Researcher: A tyrosine on one of the target's helices lies in the middle of this site, ringed by side chains from the binder. The target is an adenylyltransferase/cytidyltransferase family protein from a Micrarchaeota archaeon, possibly just one domain of it, and the binder is a 65-residue minibinder.

Target: MGVKEVAIRLYLKEVEGGGIATKEYHKLSNLERYLLEKRAGKYYLREMHRKKFSVAMTGGVFDIVHIGHIHTLTEAKEKADVLVVVVAQDKHIKKKKRKPLHGQEHRRVLVQALKPVDLAILGGENMEETFERVGPDLIVYGYDQKAFLKPKGTKVVRLKSKIDPKEVKTRKILRKLGI

Starting design: MDEEFKETLFEVHPDEEERKIAKKAYERLVKLEKEKKGKLSDDEFHDITDEAISKAEKISQAKNQ

Backbone model:
Amino acid sequence: MGVKEVAIRLYLKEVEGGGIATKEYHKLSNLERYLLEKRAGKYYLREMHRKKFSVAMTGGVFDIVHIGHIHTLTEAKEKADVLVVVVAQDKHIKKKKRKPLHGQEHRRVLVQALKPVDLAILGGENMEETFERVGPDLIVYGYDQKAFLKPKGTKVVRLKSKIDPKEVKTRKILRKLGI
Amino acid sequence: MDEEFKETLFEVHPDEEERKIAKKAYERLVKLEKEKKGKLSDDEFHDITDEAISKAEKISQAKNQ
Repeated sequence: MGVKEVAIRLYLKEVEGGGIATKEYHKLSNLERYLLEKRAGKYYLREMHRKKFSVAMTGGVFDIVHIGHIHTLTEAKEKADVLVVVVAQDKHIKKKKRKPLHGQEHRRVLVQALKPVDLAILGGENMEETFERVGPDLIVYGYDQKAFLKPKGTKVVRLKSKIDPKEVKTRKILRKLGI
Repeated sequence: MDEEFKETLFEVHPDEEERKIAKKAYERLVKLEKEKKGKLSDDEFHDITDEAISKAEKISQAKNQ
């Protein structure tokens, strides 16, 4: 496993845990430890190694996973070395929208199982906290997705639809099921 | 300190001057581990490796000017 691939794995551990805790750090090899620096009682990938790969970030509810989600995530992954997907917490879903059928951890686990996804995390208390935790080089929005972040200085890309949107949306699926 | 770690330092520091700094840090880690007759603490490891990284970064900055 090359240094770049080790750095990516450490980055994913860092993002998943909001820093690598000391207990997890003690399970690491000397090479892995060499790539990390300590900050505020946790361990983080050194910037010199973080620069060796690109990270795309996207987000959403991902209630009923469908082909439109797969298409979007696949295209997002193609734009970077690493794809991190932020799954909305139940409490952050607006009251006027349809409540999700699956709880937040259920949705996160489903997204994590999708081939293009390197890491699925639940969003933090606010989107700025989540953005700082992930530290993406690129934010990707789907064709009809509302922007959830407008960061200064980070590249933003909106994907073009390659699939008929009315055939793939959760609302369309629920209508077909008679819900 | 294992030999695999020593060998992979060239992948972390492809520049020859930086690699020499990293290898000196490796030697310091080995020496300290032997003197202590045991595993280094987190701080002992990072005191040495952070110093090496700082020196290597200064060399990289000087070459980019």

How do they fit together?

Modeller: Every structure and binding outcome here is a computed prediction, not a measurement. That tyrosine is the target's Tyr34. The binder's first helix lies against it and Leu31, while its third runs past Tyr25, Tyr34, Arg46 and Met48.

Researcher: Each round is compared with the best design so far. Will the target be bound less tightly after D50L?

Modeller: Yes, far less tightly, the prediction says. The binder's Asp50, in the third helix, forms a salt bridge with Arg46 in a target loop. Leucine has no charge to offer and hardly reaches that arginine. The binder's hydrogen bonds to Tyr25 and Tyr43 also go, and a new salt bridge to Arg33 apparently cannot compensate. Asp50 stays.

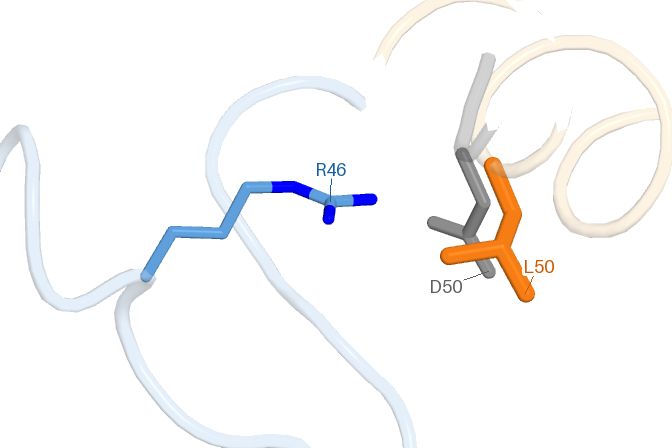
D50L beside the target's Arg46, with the old side chain gray, the new one orange and target residues blue. Throughout, dashed lines are the polar contacts of just the one model drawn; the discussion ignores those that don't recur across predictions.

Researcher: Would T8I, in the first helix, leave the binder binding any differently?

Modeller: Yes, more weakly in the model. Threonine and isoleucine both rest against the target's Leu31, and the binder even gains contacts with Val3 and His49. The contacts don't explain the loss, and the change is dropped.

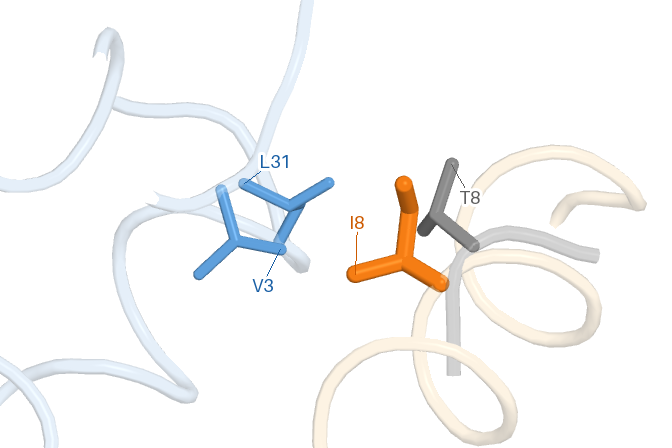
T8I with the target's Val3 and Leu31.

Researcher: Does L29I strengthen binding?

Modeller: No, predicted binding gets weaker. Position 29, in the binder's second helix, has no lasting contact with the target either way. Isoleucine branches close to the backbone and may disturb how the helices sit together, which could explain why the binder's Met1 leaves the target's Asn30. Leu29 stays.

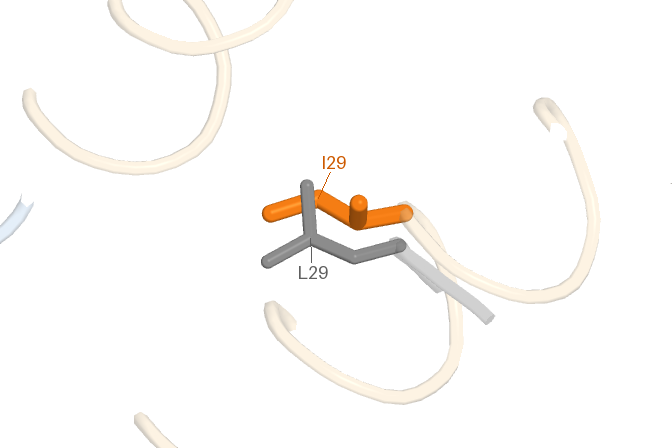
L29I, with no target residue near enough to draw.

Researcher: Will the target be held less tightly after T8G?

Modeller: No, it is predicted to be held more tightly. Where threonine leans on the target's Leu31, glycine only grazes Leu31 and Val3, and the binder's Glu11 now meets the target's Gly2. Threonine and isoleucine both branch at the beta carbon, so removing that branch may let the helix settle better. T8G enters the best design so far.

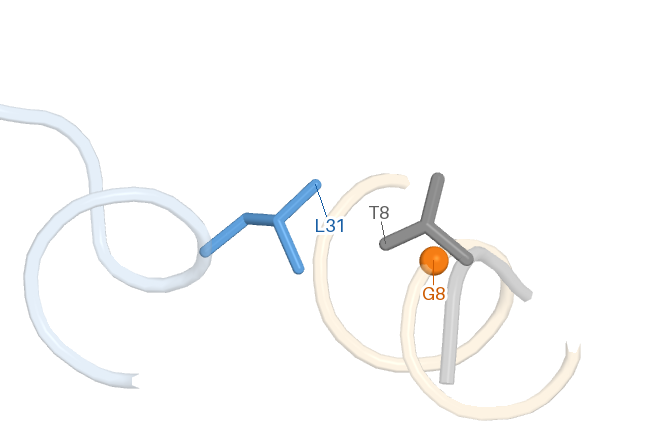
T8G next to the target's Leu31.

Researcher: Would I53H, in the third helix, make any difference?

Modeller: Yes, the modelled binding is stronger. Ile53 lies against the target's Tyr34, Arg46 and Met48. Histidine keeps the first two, trades Met48 for His49, and hydrogen-bonds to both Arg46 and His49. The binder's His46 and Thr49 also gain hydrogen bonds to Arg46, and its Val12 backbone gains one to the target's Lys52. A ring that can both fill space and hydrogen-bond seems to suit this partly polar patch. I53H is carried forward alongside T8G.

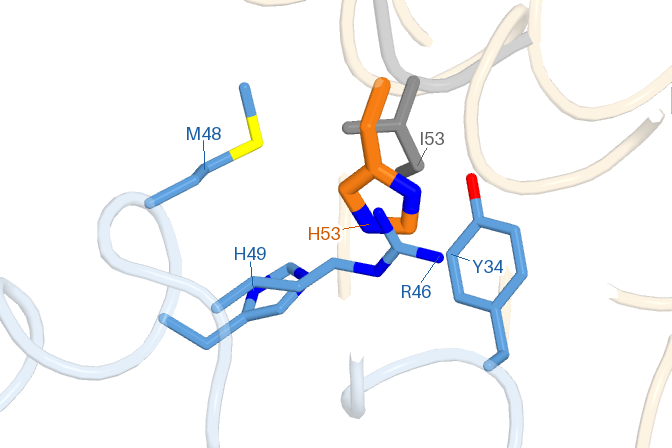
I53H among the target's Tyr34, Arg46, Met48 and His49.

Researcher: Does D42P tighten the binder's grip?

Modeller: No, the predicted grip loosens. Near the start of the third helix, Asp42 hydrogen-bonds to the target's His26 and Tyr43 and forms a salt bridge with Arg33. Proline still nestles against Tyr25 and His26 and adds Thr22, but its side chain can make none of those polar links, which is the likely cost. Asp42 stays.

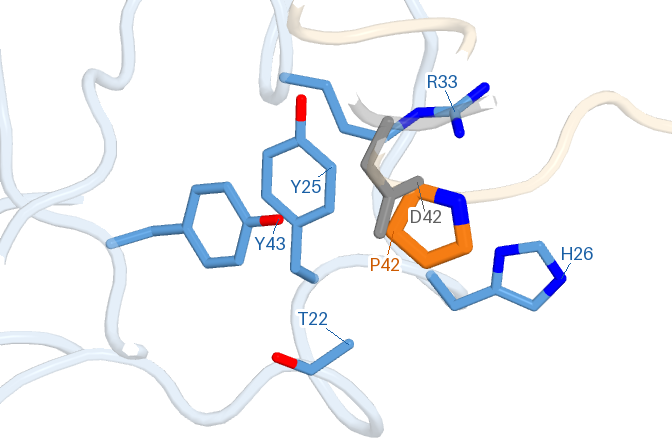
D42P with the target's Thr22, Tyr25, His26, Arg33 and Tyr43.

Researcher: Will binding be less tight after D2N?

Modeller: No, it is expected to be equally tight. Asp2, in the binder's opening loop, only brushes the target's Asn30, and asparagine finds no regular partner. The charge seems to matter little this far out, and the change is not kept.

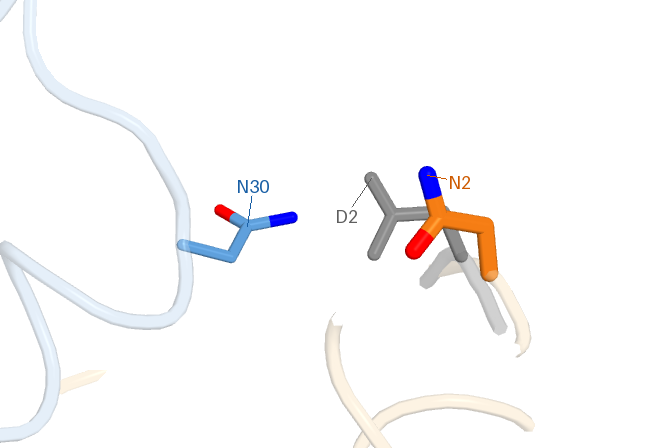
D2N near the target's Asn30.

Researcher: Would H46D, in the third helix, alter binding?

Modeller: No, the prediction is essentially unchanged. The binder's His46 sits against the target's Tyr25 and Tyr43, and hydrogen-bonds to Tyr25, Arg46 and the backbone of Leu36. Aspartate keeps the Tyr25 bond and loses the other two, but forms one to Tyr43 as Asp42 gives its own up. Different polar arrangements apparently serve here. His46 remains.

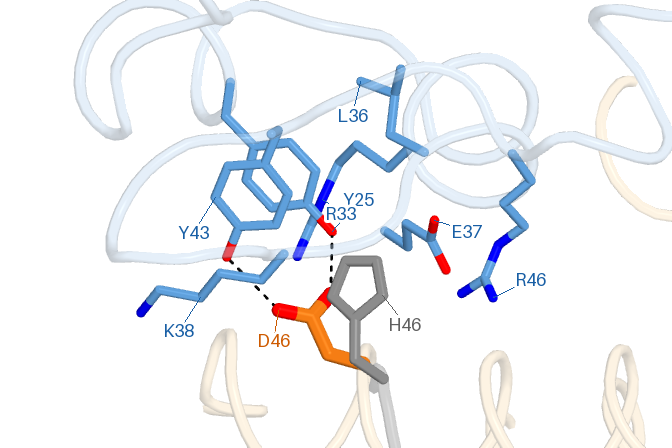
H46D with the target's Tyr25, Leu36, Tyr43 and Arg46.

Researcher: Does A52M strengthen binding?

Modeller: No, computed binding weakens. Ala52, in the third helix, scarcely meets the target's Tyr34, whereas methionine lies against it. However, the binder's Lys39 ends up near the target's Arg33, placing positive charges together. That repulsion, or crowding around the tyrosine, may outweigh the added contact. Ala52 stays.

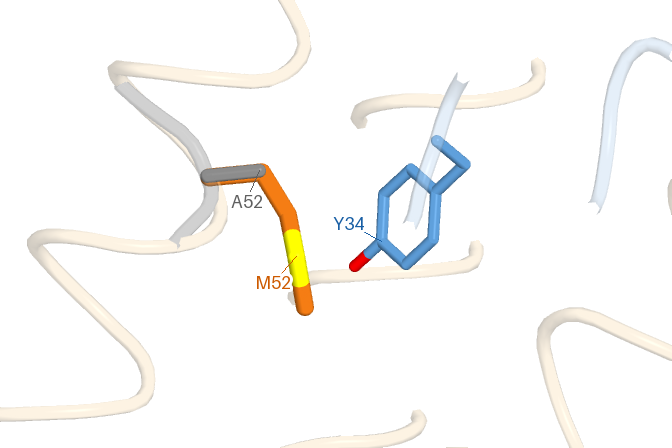
A52M beside the target's Tyr34.

Researcher: Will the target be bound less tightly after D50E?

Modeller: Yes, less tightly in the model. Glutamate keeps the salt bridge to the target's Arg46, but the binder's His46 loses hold of Tyr25 and its Asp42 loses the bond to Tyr43. Leucine at this position costs those hydrogen bonds too. I infer that aspartate supplies both the charge and a length that keeps the helix seated, so it stays.

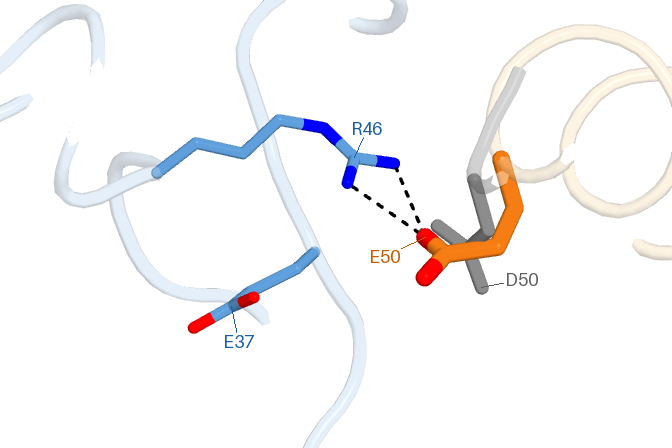
D50E with the target's Glu37 and Arg46.

Researcher: Would A56V, further along that helix, make the binder behave differently?

Modeller: No, predicted binding is about the same. Alanine and valine both touch the target's Met48. The binder's His53 now reaches Met48 as well, without evident benefit, and the change is set aside.

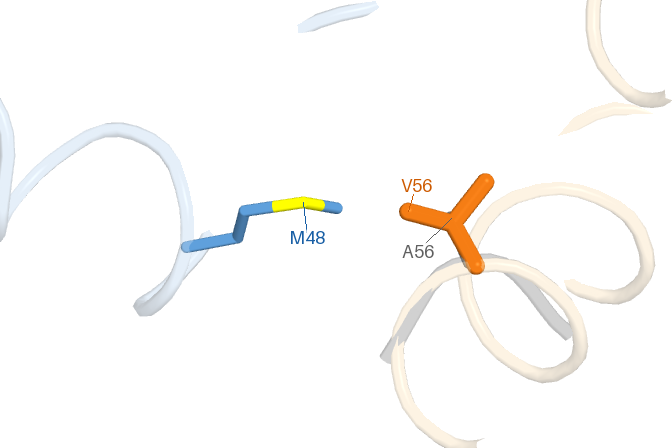
A56V against the target's Met48.

Researcher: Does A56F strengthen binding?

Modeller: No, modelled binding stays about level. Phenylalanine meets the same target residue, Met48, and the other contacts are unchanged. The position seems to have room for hydrophobic bulk without rewarding it. Ala56 remains.

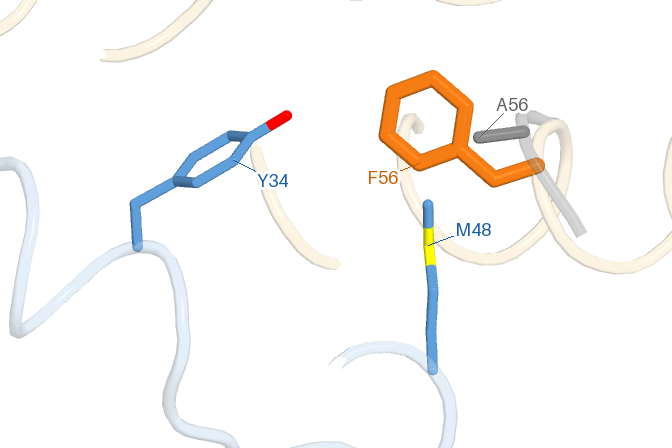
A56F with the target's Tyr34 and Met48.

Researcher: Will E57D leave the target less tightly held?

Modeller: No, just as tightly, by the prediction. Glu57, late in the third helix, skims the target's Met48. Aspartate makes fuller contact, but methionine offers no charge to pair with either acid. The change is not adopted.

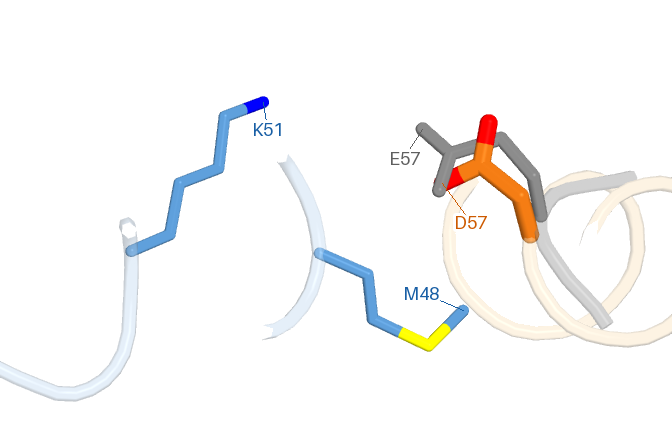
E57D near the target's Met48 and Lys51.

Researcher: Would G8R bind any differently from the best design so far?

Modeller: No, the computed binding is much the same. Unlike glycine, arginine lies along the target's Leu31 and hydrogen-bonds to the backbone of the target's Met1. Since such a long side chain matches glycine, size alone cannot be the trouble with threonine and isoleucine. Their beta branch remains the likelier cause. Gly8 stays.

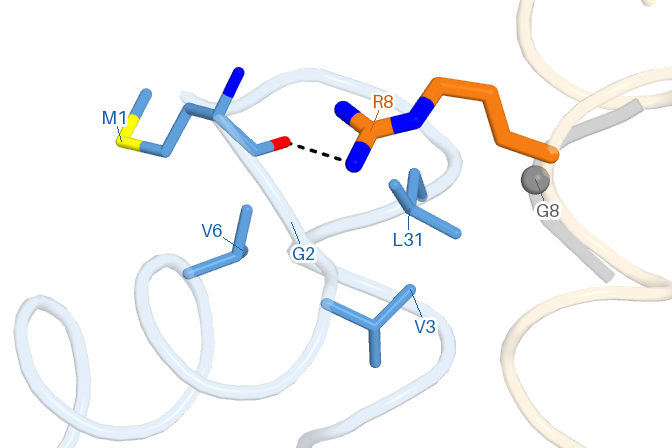
G8R with the target's Met1, Val3 and Leu31.

Researcher: Does T49D strengthen binding?

Modeller: No, predicted binding gets much weaker. Thr49, in the middle of the third helix, sits against the target's Tyr34 and hydrogen-bonds to Arg46. Aspartate stays by the tyrosine but loses that bond, despite being opposite in charge to arginine. The binder's Val12 also lets go of the target's Leu35 and Lys52. An unpaired charge against an aromatic ring is probably costly, because it sheds water and gets little back. Thr49 stays.

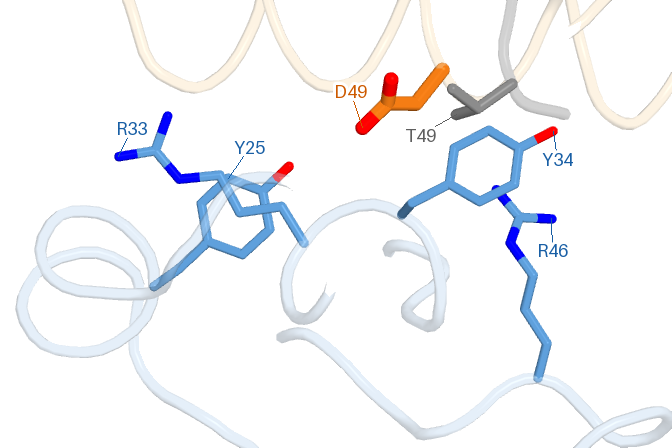
T49D among the target's Tyr25, Arg33, Tyr34 and Arg46.

Researcher: Will the target be bound less tightly after E57I?

Modeller: No, about equally tightly in the model. Isoleucine meets the target's Met48 more fully than glutamate does, while the binder's His46 loses its hydrogen bond to the target's Arg46. As with aspartate, closer contact at this edge brings no apparent gain, and Glu57 remains.

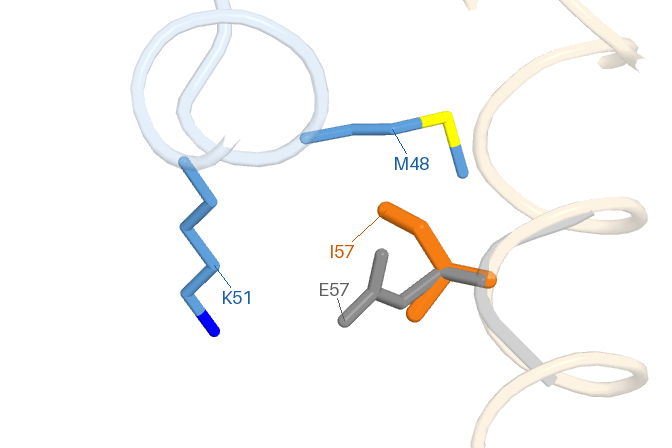
E57I near the target's Met48 and Lys51.

Researcher: Which design comes out best overall?

Modeller: The one carrying T8G and I53H. It is predicted to bind more strongly than the starting design, and its interface is modelled with confidence.

Final design: MDEEFKEGLFEVHPDEEERKIAKKAYERLVKLEKEKKGKLSDDEFHDITDEAHSKAEKISQAKNQ

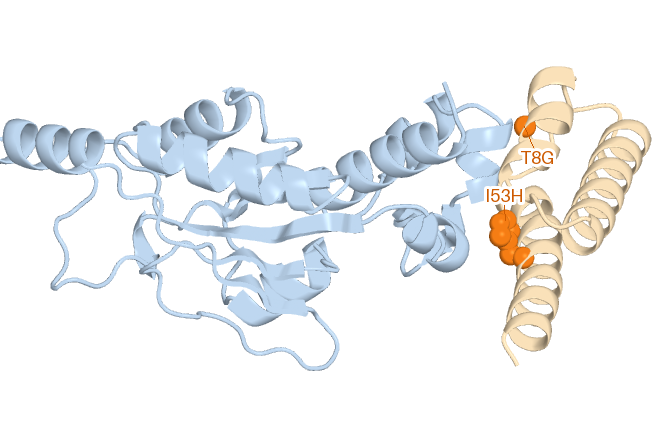
The whole final complex, with the target pale blue, the binder pale orange and the side chains that differ from the start as orange spheres.

Researcher: So what does this target want from a binder?

Modeller: The predictions favor covering the target's Tyr34 with uncharged side chains: the binder's Phe5, Leu9, His13, Phe45, Thr49 and His53, with Val12 nearby against the target's Val3 and Leu35. Of these, only positions 49 and 53 are varied, so the others' roles rest on contacts alone.

They also favor polar partners around the target's Arg46: a short acid at binder position 50, a neutral hydroxyl at 49, and a histidine at 53 that also reaches the target's His49. Aspartate at 42 ties in the target's His26, Arg33 and Tyr43, while histidine or aspartate at 46 can bond to Tyr25. Position 8 does best without a beta branch, and positions 2, 56 and 57 tolerate the changes tried.

Above all, the predictions argue against aspartate at 49 and against losing the charge at 50. They also disfavor a longer acid at 50, proline at 42, methionine at 52, and isoleucine at 8 or 29.